Biochemist: The target is BamC, an outer membrane protein assembly factor from Kangiella koreensis.

Target sequence: CSWFSAKDGTEDIDDRYMKSQQDLELQVPPNVKQIEVQDRYRVPEGVIITNRNAKGKALSLDPPQLLLVGGDGVREDSEQSHPTVWVRHQDTPFMNYVSRFMMQKNIPVISSTEKQISSDWISDEDEDIFSQYIGSYNLDGQRHKVTLEIIGQNANEVAVQARNTQSQRLVDDKWVTMNTSKTVASQFLNAFLGFYDTERTKEARERILEEGTINVSLGTNSQGQIALIAERDLIAIWEHLPSVLEDLNLSVSDRDQSAGIYYFNVKEPETGFWAWLWGNDETNAKVDMEPGDYQIHLAATTYGVSMTFKDEEGNLLDSNLVTKIYPEFAASFKSRGK

Starting nanobody, numbered sequentially along the chain: QVQLVESGGGLVQAGGSLRLSCAASGFTFSNYIMAWFRRAPGKEREFVAAIAGSGRTTMYTDSVKGRFTISRDHAKNTVSLQMNSLRPEDTAVYYCAADSYAYYFDTPSRYDYWGQGTRVTVSA

This is the structural model for those sequences.
Amino acid sequence: CSWFSAKDGTEDIDDRYMKSQQDLELQVPPNVKQIEVQDRYRVPEGVIITNRNAKGKALSLDPPQLLLVGGDGVREDSEQSHPTVWVRHQDTPFMNYVSRFMMQKNIPVISSTEKQISSDWISDEDEDIFSQYIGSYNLDGQRHKVTLEIIGQNANEVAVQARNTQSQRLVDDKWVTMNTSKTVASQFLNAFLGFYDTERTKEARERILEEGTINVSLGTNSQGQIALIAERDLIAIWEHLPSVLEDLNLSVSDRDQSAGIYYFNVKEPETGFWAWLWGNDETNAKVDMEPGDYQIHLAATTYGVSMTFKDEEGNLLDSNLVTKIYPEFAASFKSRGK
Amino acid sequence: QVQLVESGGGLVQAGGSLRLSCAASGFTFSNYIMAWFRRAPGKEREFVAAIAGSGRTTMYTDSVKGRFTISRDHAKNTVSLQMNSLRPEDTAVYYCAADSYAYYFDTPSRYDYWGQGTRVTVSA
């Protein structure tokens, strides 16, 4: 909103403010090739963010903030008394995305049902990104409670409504009730819609990555060390590796994405009647490795990605061991590409 | 090096209660989302409950809402799962998990760190 435009260099009457918002839309992946994801076109004004240039304040008051809706996948429901949009959705329960949004933004939750999540107080002094966006467009010293609710659903769409249910401002170190705001509700809904669009885009990209067969062969990394070689990009292998390890009943113990390292554990095998009864022998490692802690170092290569296995101390695993475990890793990777 | 160690499992009659605990070490506990997953005999792991690093945000799978409560103690670096009104369907191995980026709190592959599990048996 334009409302704040704010004085600090904002002329809400102009679209200069909109250009700042565009800079913040970089969280949506570019798309030259995102065919089926065209329906997420939506973007973003939903994420008004931006913040940094905007400023100051003052906002926001009676007129509800404009919800940005595109023709593909999100449409406003202007018949409702509170900000409401219909969002294209199927397959995963929609409330999972609302719950993930609340979790990502560290928003305190006082109640949650299959159709509704209500927050406790959210203020500009909270640490997360959500507080920064809400706080920038509402005056400092305010706190709000908000609710997201599914109010309608059909086969392809879900109607999600935001309500600002309580608002207070700080006066002389005391919180004093103030009128609730459709603008706060719209800002909250826009923040959620930005999150939702980003997550659907990431999921669409992951689905595309899974459609290709992931062939893994035995070879060497750029340093001549024995490695598994995958003919896919680094991001794809990084994102699939936890599932591959899980398929093999290996536990990820740590990861360092900037260094390209996964750490995993091979547990002691369980045997006997009670292990069989509980299925604990089915959770034993599916590779012939000694129990202990290990590392996988990923590096991009001209032919794909190399995966170099090391022990807990960072020493290369013996080539015979790598050759022995390779078939199970390759089979798991291949199943991911289907 | 990160370690998660679960405790508190055991045998209990239907309708009873158990409290599971997970001791965490080797990382800055307050930065991590902590979760409980469970695996029943012959089934895949499923999400049970999660709690954000701040402790302010909790989520539960539908079948346990109102019966289970997740909490964390930053001074002791522990996360707990209070399980009340237990049913035979709650019989499973319960796993503690941690991740700093797992806002996909219900998805096992998003978690970096796992405990070895503690067994809970609820008899009819």

Where does the nanobody sit?

Structural biologist: On a mostly helical surface of the target, including Ser99, Arg100, Met103, Gln104, Glu199 and Glu203, and on the loop around Asn106. All structures and binding outcomes here are computed, not measured.

Biochemist: What's the verdict on glycine in place of the binder's Ala52, with leucine in place of Thr57?

Structural biologist: Unfavourable, with weaker predicted binding than the start. In CDR2, Ala52 grazes target Met103 and Asn106, while Thr57 rests against Met103 and hydrogen-bonds to the target's Ile107 backbone. Leucine's side chain cannot make that bond, but the variant has no reliable pose, and neither swap can be blamed alone.

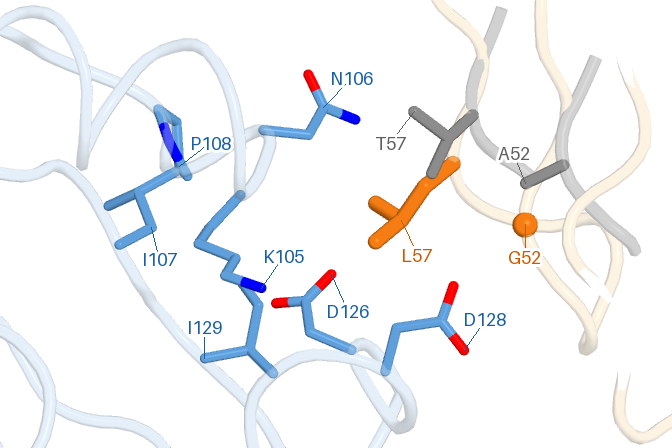
Glycine in place of Ala52 and leucine in place of Thr57 near target Asn106 and Ile107, with old side chains gray, new ones orange and target residues blue. Here and below, any dashes link polar atoms that lie close in one sampled model; the description keeps to bonds found in a majority of the models.

Biochemist: Is the variant with asparagine in place of Tyr104 a tighter or a looser binder?

Structural biologist: Looser, by prediction. This CDR3 tyrosine lies against target Arg100 and Glu199 and hydrogen-bonds to Glu199 and Glu203. Asparagine is probably too short to do the same, though its placement is uncertain.

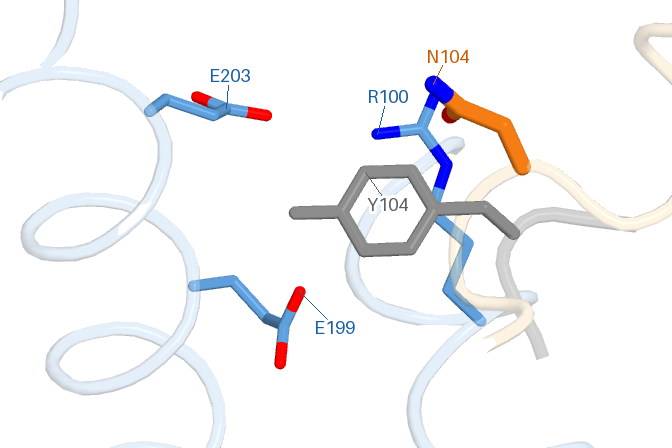
Asparagine in place of Tyr104, with target Arg100, Glu199 and Glu203.

Biochemist: Would tryptophan in place of Ala52, plus histidine in place of Ser109, bind better or worse?

Structural biologist: Worse in the model, so the start remains the running best. Ser109 in CDR3 has no consistent target contact, whereas Ala52 sits close to target Met103 and Asn106. Tryptophan may crowd them, but with paired swaps and no dependable pose, that is only an inference.

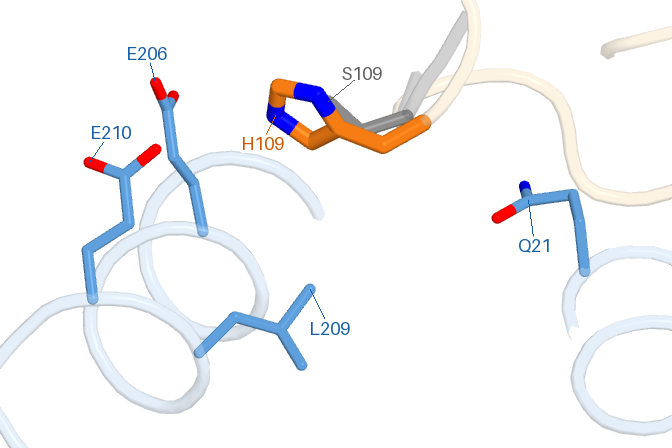
Histidine in place of Ser109, with the old binder overlaid on the new pose, beside target Gln21, Glu206, Leu209 and Glu210.

Biochemist: What happens to binding with serine in place of Ala52 and glycine in place of Ala102?

Structural biologist: Predicted binding increases, and both swaps carry forward. Serine's hydroxyl turns a glancing contact into a hydrogen bond with target Asn106. In CDR3, Gly102 brushes target Met103, where alanine has no steady contact. The pose also moves, so the credit cannot be divided.

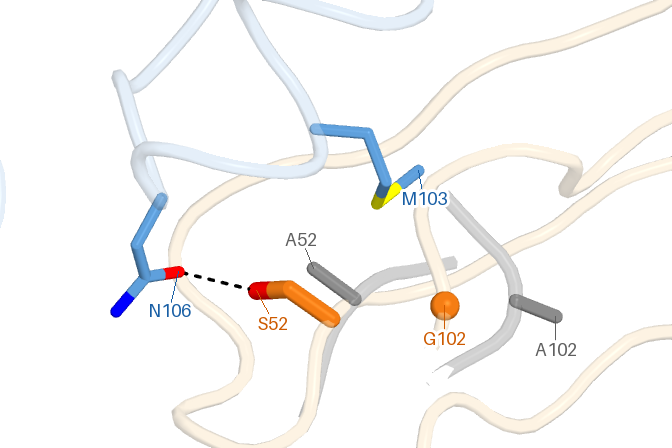
Serine in place of Ala52 and glycine in place of Ala102, with target Met103 and Asn106.

Biochemist: With leucine in place of Ala50, does the binder hold on any differently?

Structural biologist: Yes, it is predicted to hold far less well. Ala50 in CDR2 just reaches target Met103, and there may be no room for more than its methyl group. No trustworthy pose emerges to confirm that.

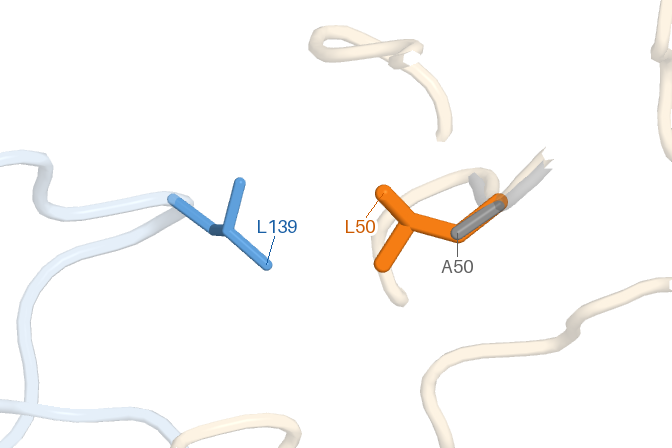
Leucine in place of Ala50, with the old binder overlaid on the new pose, beside target Leu139.

Biochemist: What's the expected outcome of tryptophan in place of Gly53?

Structural biologist: Likely improved, making this the running best. Glycine offers no side chain, while the indole lets CDR2 lean on target Gln104 and Asn106, plausibly covering unused surface. Binder Tyr101 also gains hydrogen bonds to target Gln104 and Glu199, as binder Tyr104 lets go of Glu199.

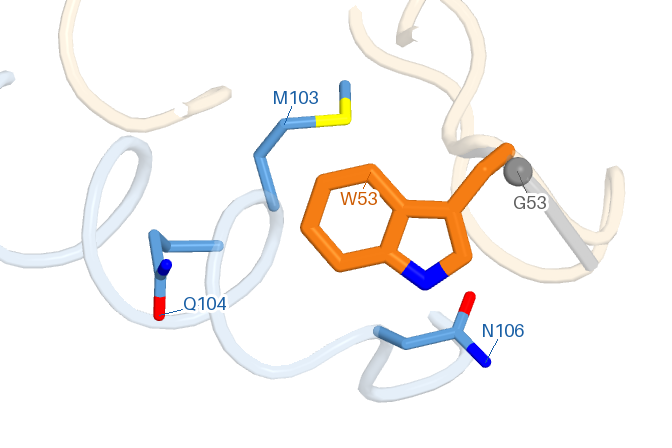
Tryptophan in place of Gly53, with target Met103, Gln104 and Asn106.

Biochemist: What's the verdict on arginine in place of Ser52?

Structural biologist: Strongly unfavourable, with far weaker predicted binding. Serine hydrogen-bonds to target Asn106 at close range, and a long, charged side chain probably cannot fit there. The variant cannot be placed with confidence.

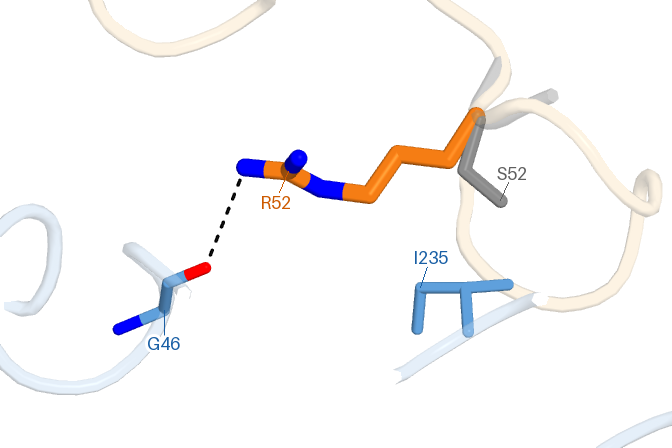
Arginine in place of Ser52, with the old binder overlaid on the new pose, beside target Gly46 and Ile235.

Biochemist: Does tyrosine in place of Met59 make a tighter or a looser binder?

Structural biologist: Much looser, the model predicts. This CDR2 methionine nestles against target Ser99, Met102 and Met103, a largely nonpolar patch. Either the ring or its hydroxyl could be the trouble, and the pose is too uncertain to say which.

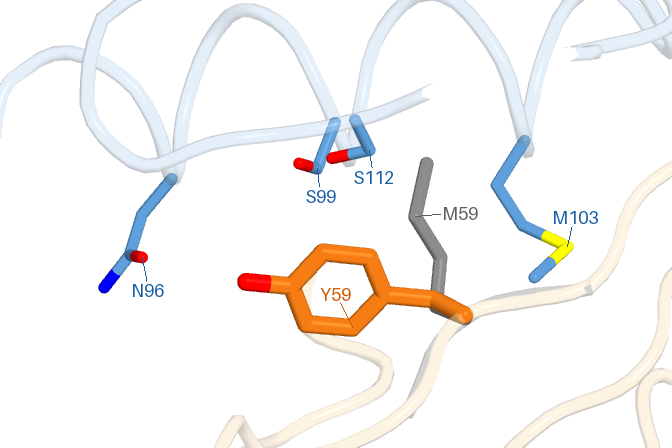
Tyrosine in place of Met59, with the old binder overlaid on the new pose, beside target Asn96, Ser99, Met103 and Ser112.

Biochemist: Would histidine in place of Arg56 bind better or worse than the running best?

Structural biologist: Worse, as modelled. Arg56 in CDR2 lies along target Asn106 and Pro108 and forms a salt bridge with Asp126. Histidine, shorter and mostly neutral, hydrogen-bonds to that aspartate and touches target Asp128. New contacts elsewhere apparently fail to repay the lost charge pair and packing.

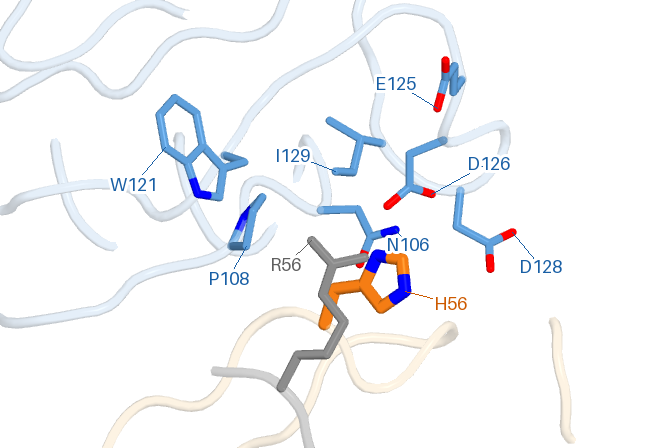
Histidine in place of Arg56, with target Asn106, Pro108, Asp126 and Asp128.

Biochemist: What happens with leucine in place of Met59?

Structural biologist: Predicted binding stays about the same, so methionine remains. Leucine keeps target Ser99 and Met103 and trades Met102 for Val109, while a shift in pose exchanges other contacts. The patch seems to tolerate another nonpolar side chain of similar size.

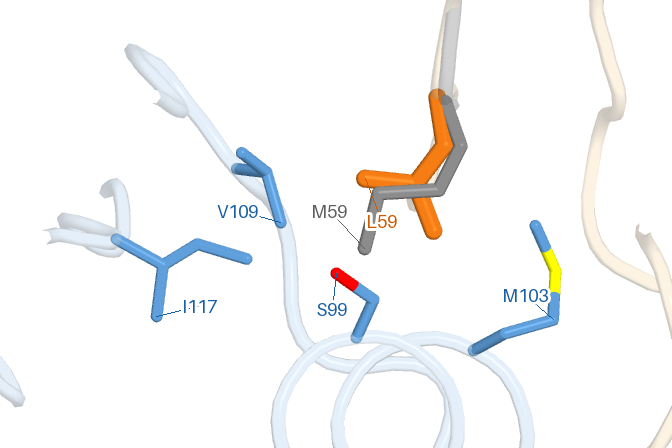
Leucine in place of Met59, with the old binder overlaid on the new pose, beside target Ser99, Met103, Val109 and Ile117.

Biochemist: With phenylalanine in place of Met59, does the binder hold on any differently?

Structural biologist: Yes, slightly better by prediction, and the swap is kept. In an adjusted pose, the ring retains target Ser99, Met102 and Met103 and also reaches Ser112 and Ile117. Since a ring fits, tyrosine's problem is probably its hydroxyl, which is costly to bury without a partner.

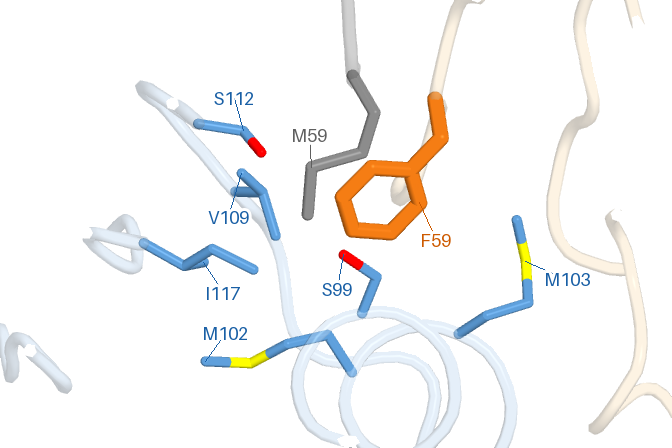
Phenylalanine in place of Met59, with target Ser99, Met102, Met103, Ser112 and Ile117.

Biochemist: What's the expected outcome of leucine in place of Asp106?

Structural biologist: Likely impaired, and severely. This CDR3 aspartate forms a salt bridge with target Arg100. Leucine cannot pair with that charge and only skims target Asn96 and Ser99. The binder moves and its Tyr101 loses target Glu199, suggesting that the bridge helps position the loop.

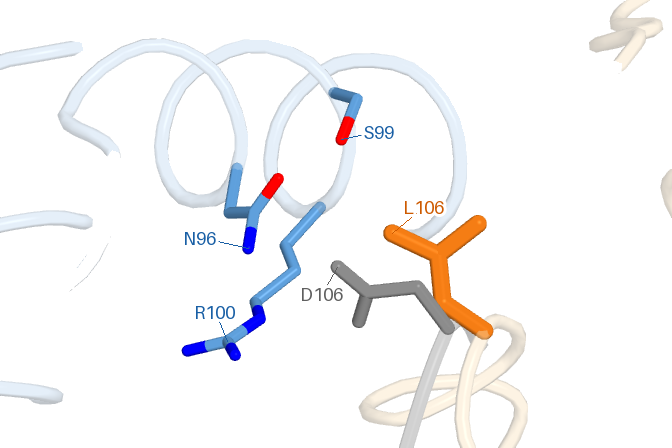
Leucine in place of Asp106, with target Asn96, Ser99 and Arg100.

Biochemist: And the verdict on leucine in place of Asp112?

Structural biologist: Very unfavourable, with much weaker computed binding. Neither residue at this CDR3 position steadily touches the target, so direct contacts don't explain it. The pose changes, and binder Trp53 and Tyr101 lose contacts with target Gln104. Perhaps the aspartate supports the loop's shape.

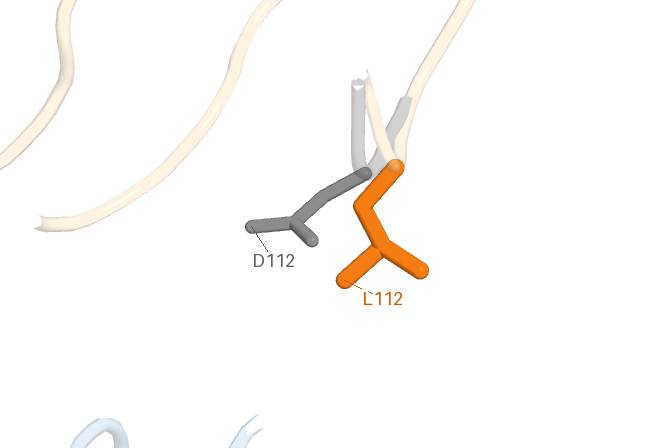
Leucine in place of Asp112, with the old binder overlaid on the new pose and no target residue near enough to draw.

Biochemist: Is the variant with histidine in place of Tyr104 tighter or looser than the running best?

Structural biologist: Looser, according to the prediction. Tyrosine here rests on target Arg100 and Glu203, hydrogen-bonding to the latter. Histidine bonds to target Asp15, Arg100 and Glu199, but the binder shifts, parting its Trp53 from target Gln104 and its Phe59 from target Met103. The new bonds seem not to cover the lost packing.

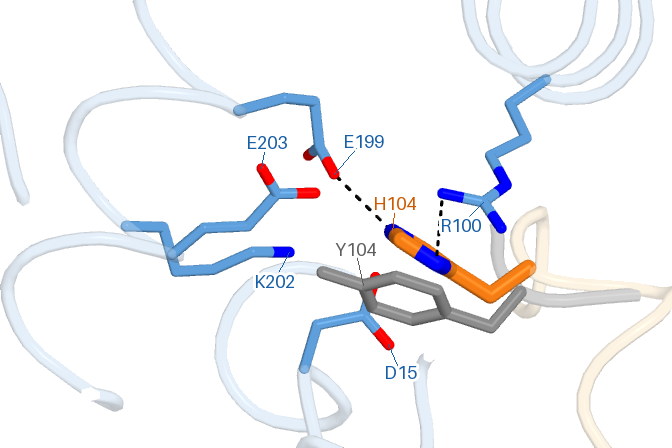
Histidine in place of Tyr104, with the old binder overlaid on the new pose, beside target Asp15, Arg100, Glu199 and Glu203.

Biochemist: Which design is best overall?

Structural biologist: The one carrying Ser52, Trp53, Phe59 and Gly102. It is predicted to bind far better than the start, with a confidently modelled interface.

Its sequence: QVQLVESGGGLVQAGGSLRLSCAASGFTFSNYIMAWFRRAPGKEREFVAAISWSGRTTFYTDSVKGRFTISRDHAKNTVSLQMNSLRPEDTAVYYCAADSYGYYFDTPSRYDYWGQGTRVTVSA

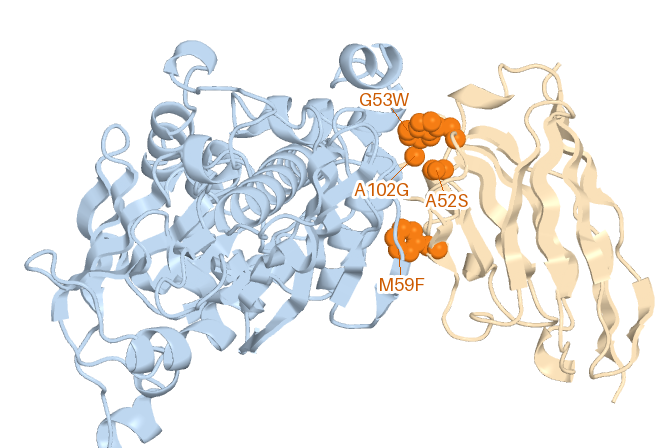
The whole final complex, with the target pale blue, the binder pale orange and side chains that differ from the start as orange spheres.

Biochemist: So what does this target want from a binder?

Structural biologist: The predictions favour close packing around target Met103, supplied by binder Ile33, Thr57, Phe59 and Phe105, with a nonpolar side chain at 59. They favour aromatic rings nearby: binder Trp53, Tyr101 and Tyr103 against target Gln104, and binder Tyr104 against target Arg100 and Glu203. A small hydrogen-bonding residue at binder position 52 appears to suit target Asn106.

They also favour matched charges, with binder Arg56 facing target Asp126 and binder Asp106 facing target Arg100. Binder Arg110 pairs with target Glu206, though no variant tests it.

On the binder, they argue against bulk at 50 or 52, tyrosine at 59, smaller polar residues at 104 and losing the charge at 56 or 106. They also favour keeping Asp112, even though it makes no steady contact with the target.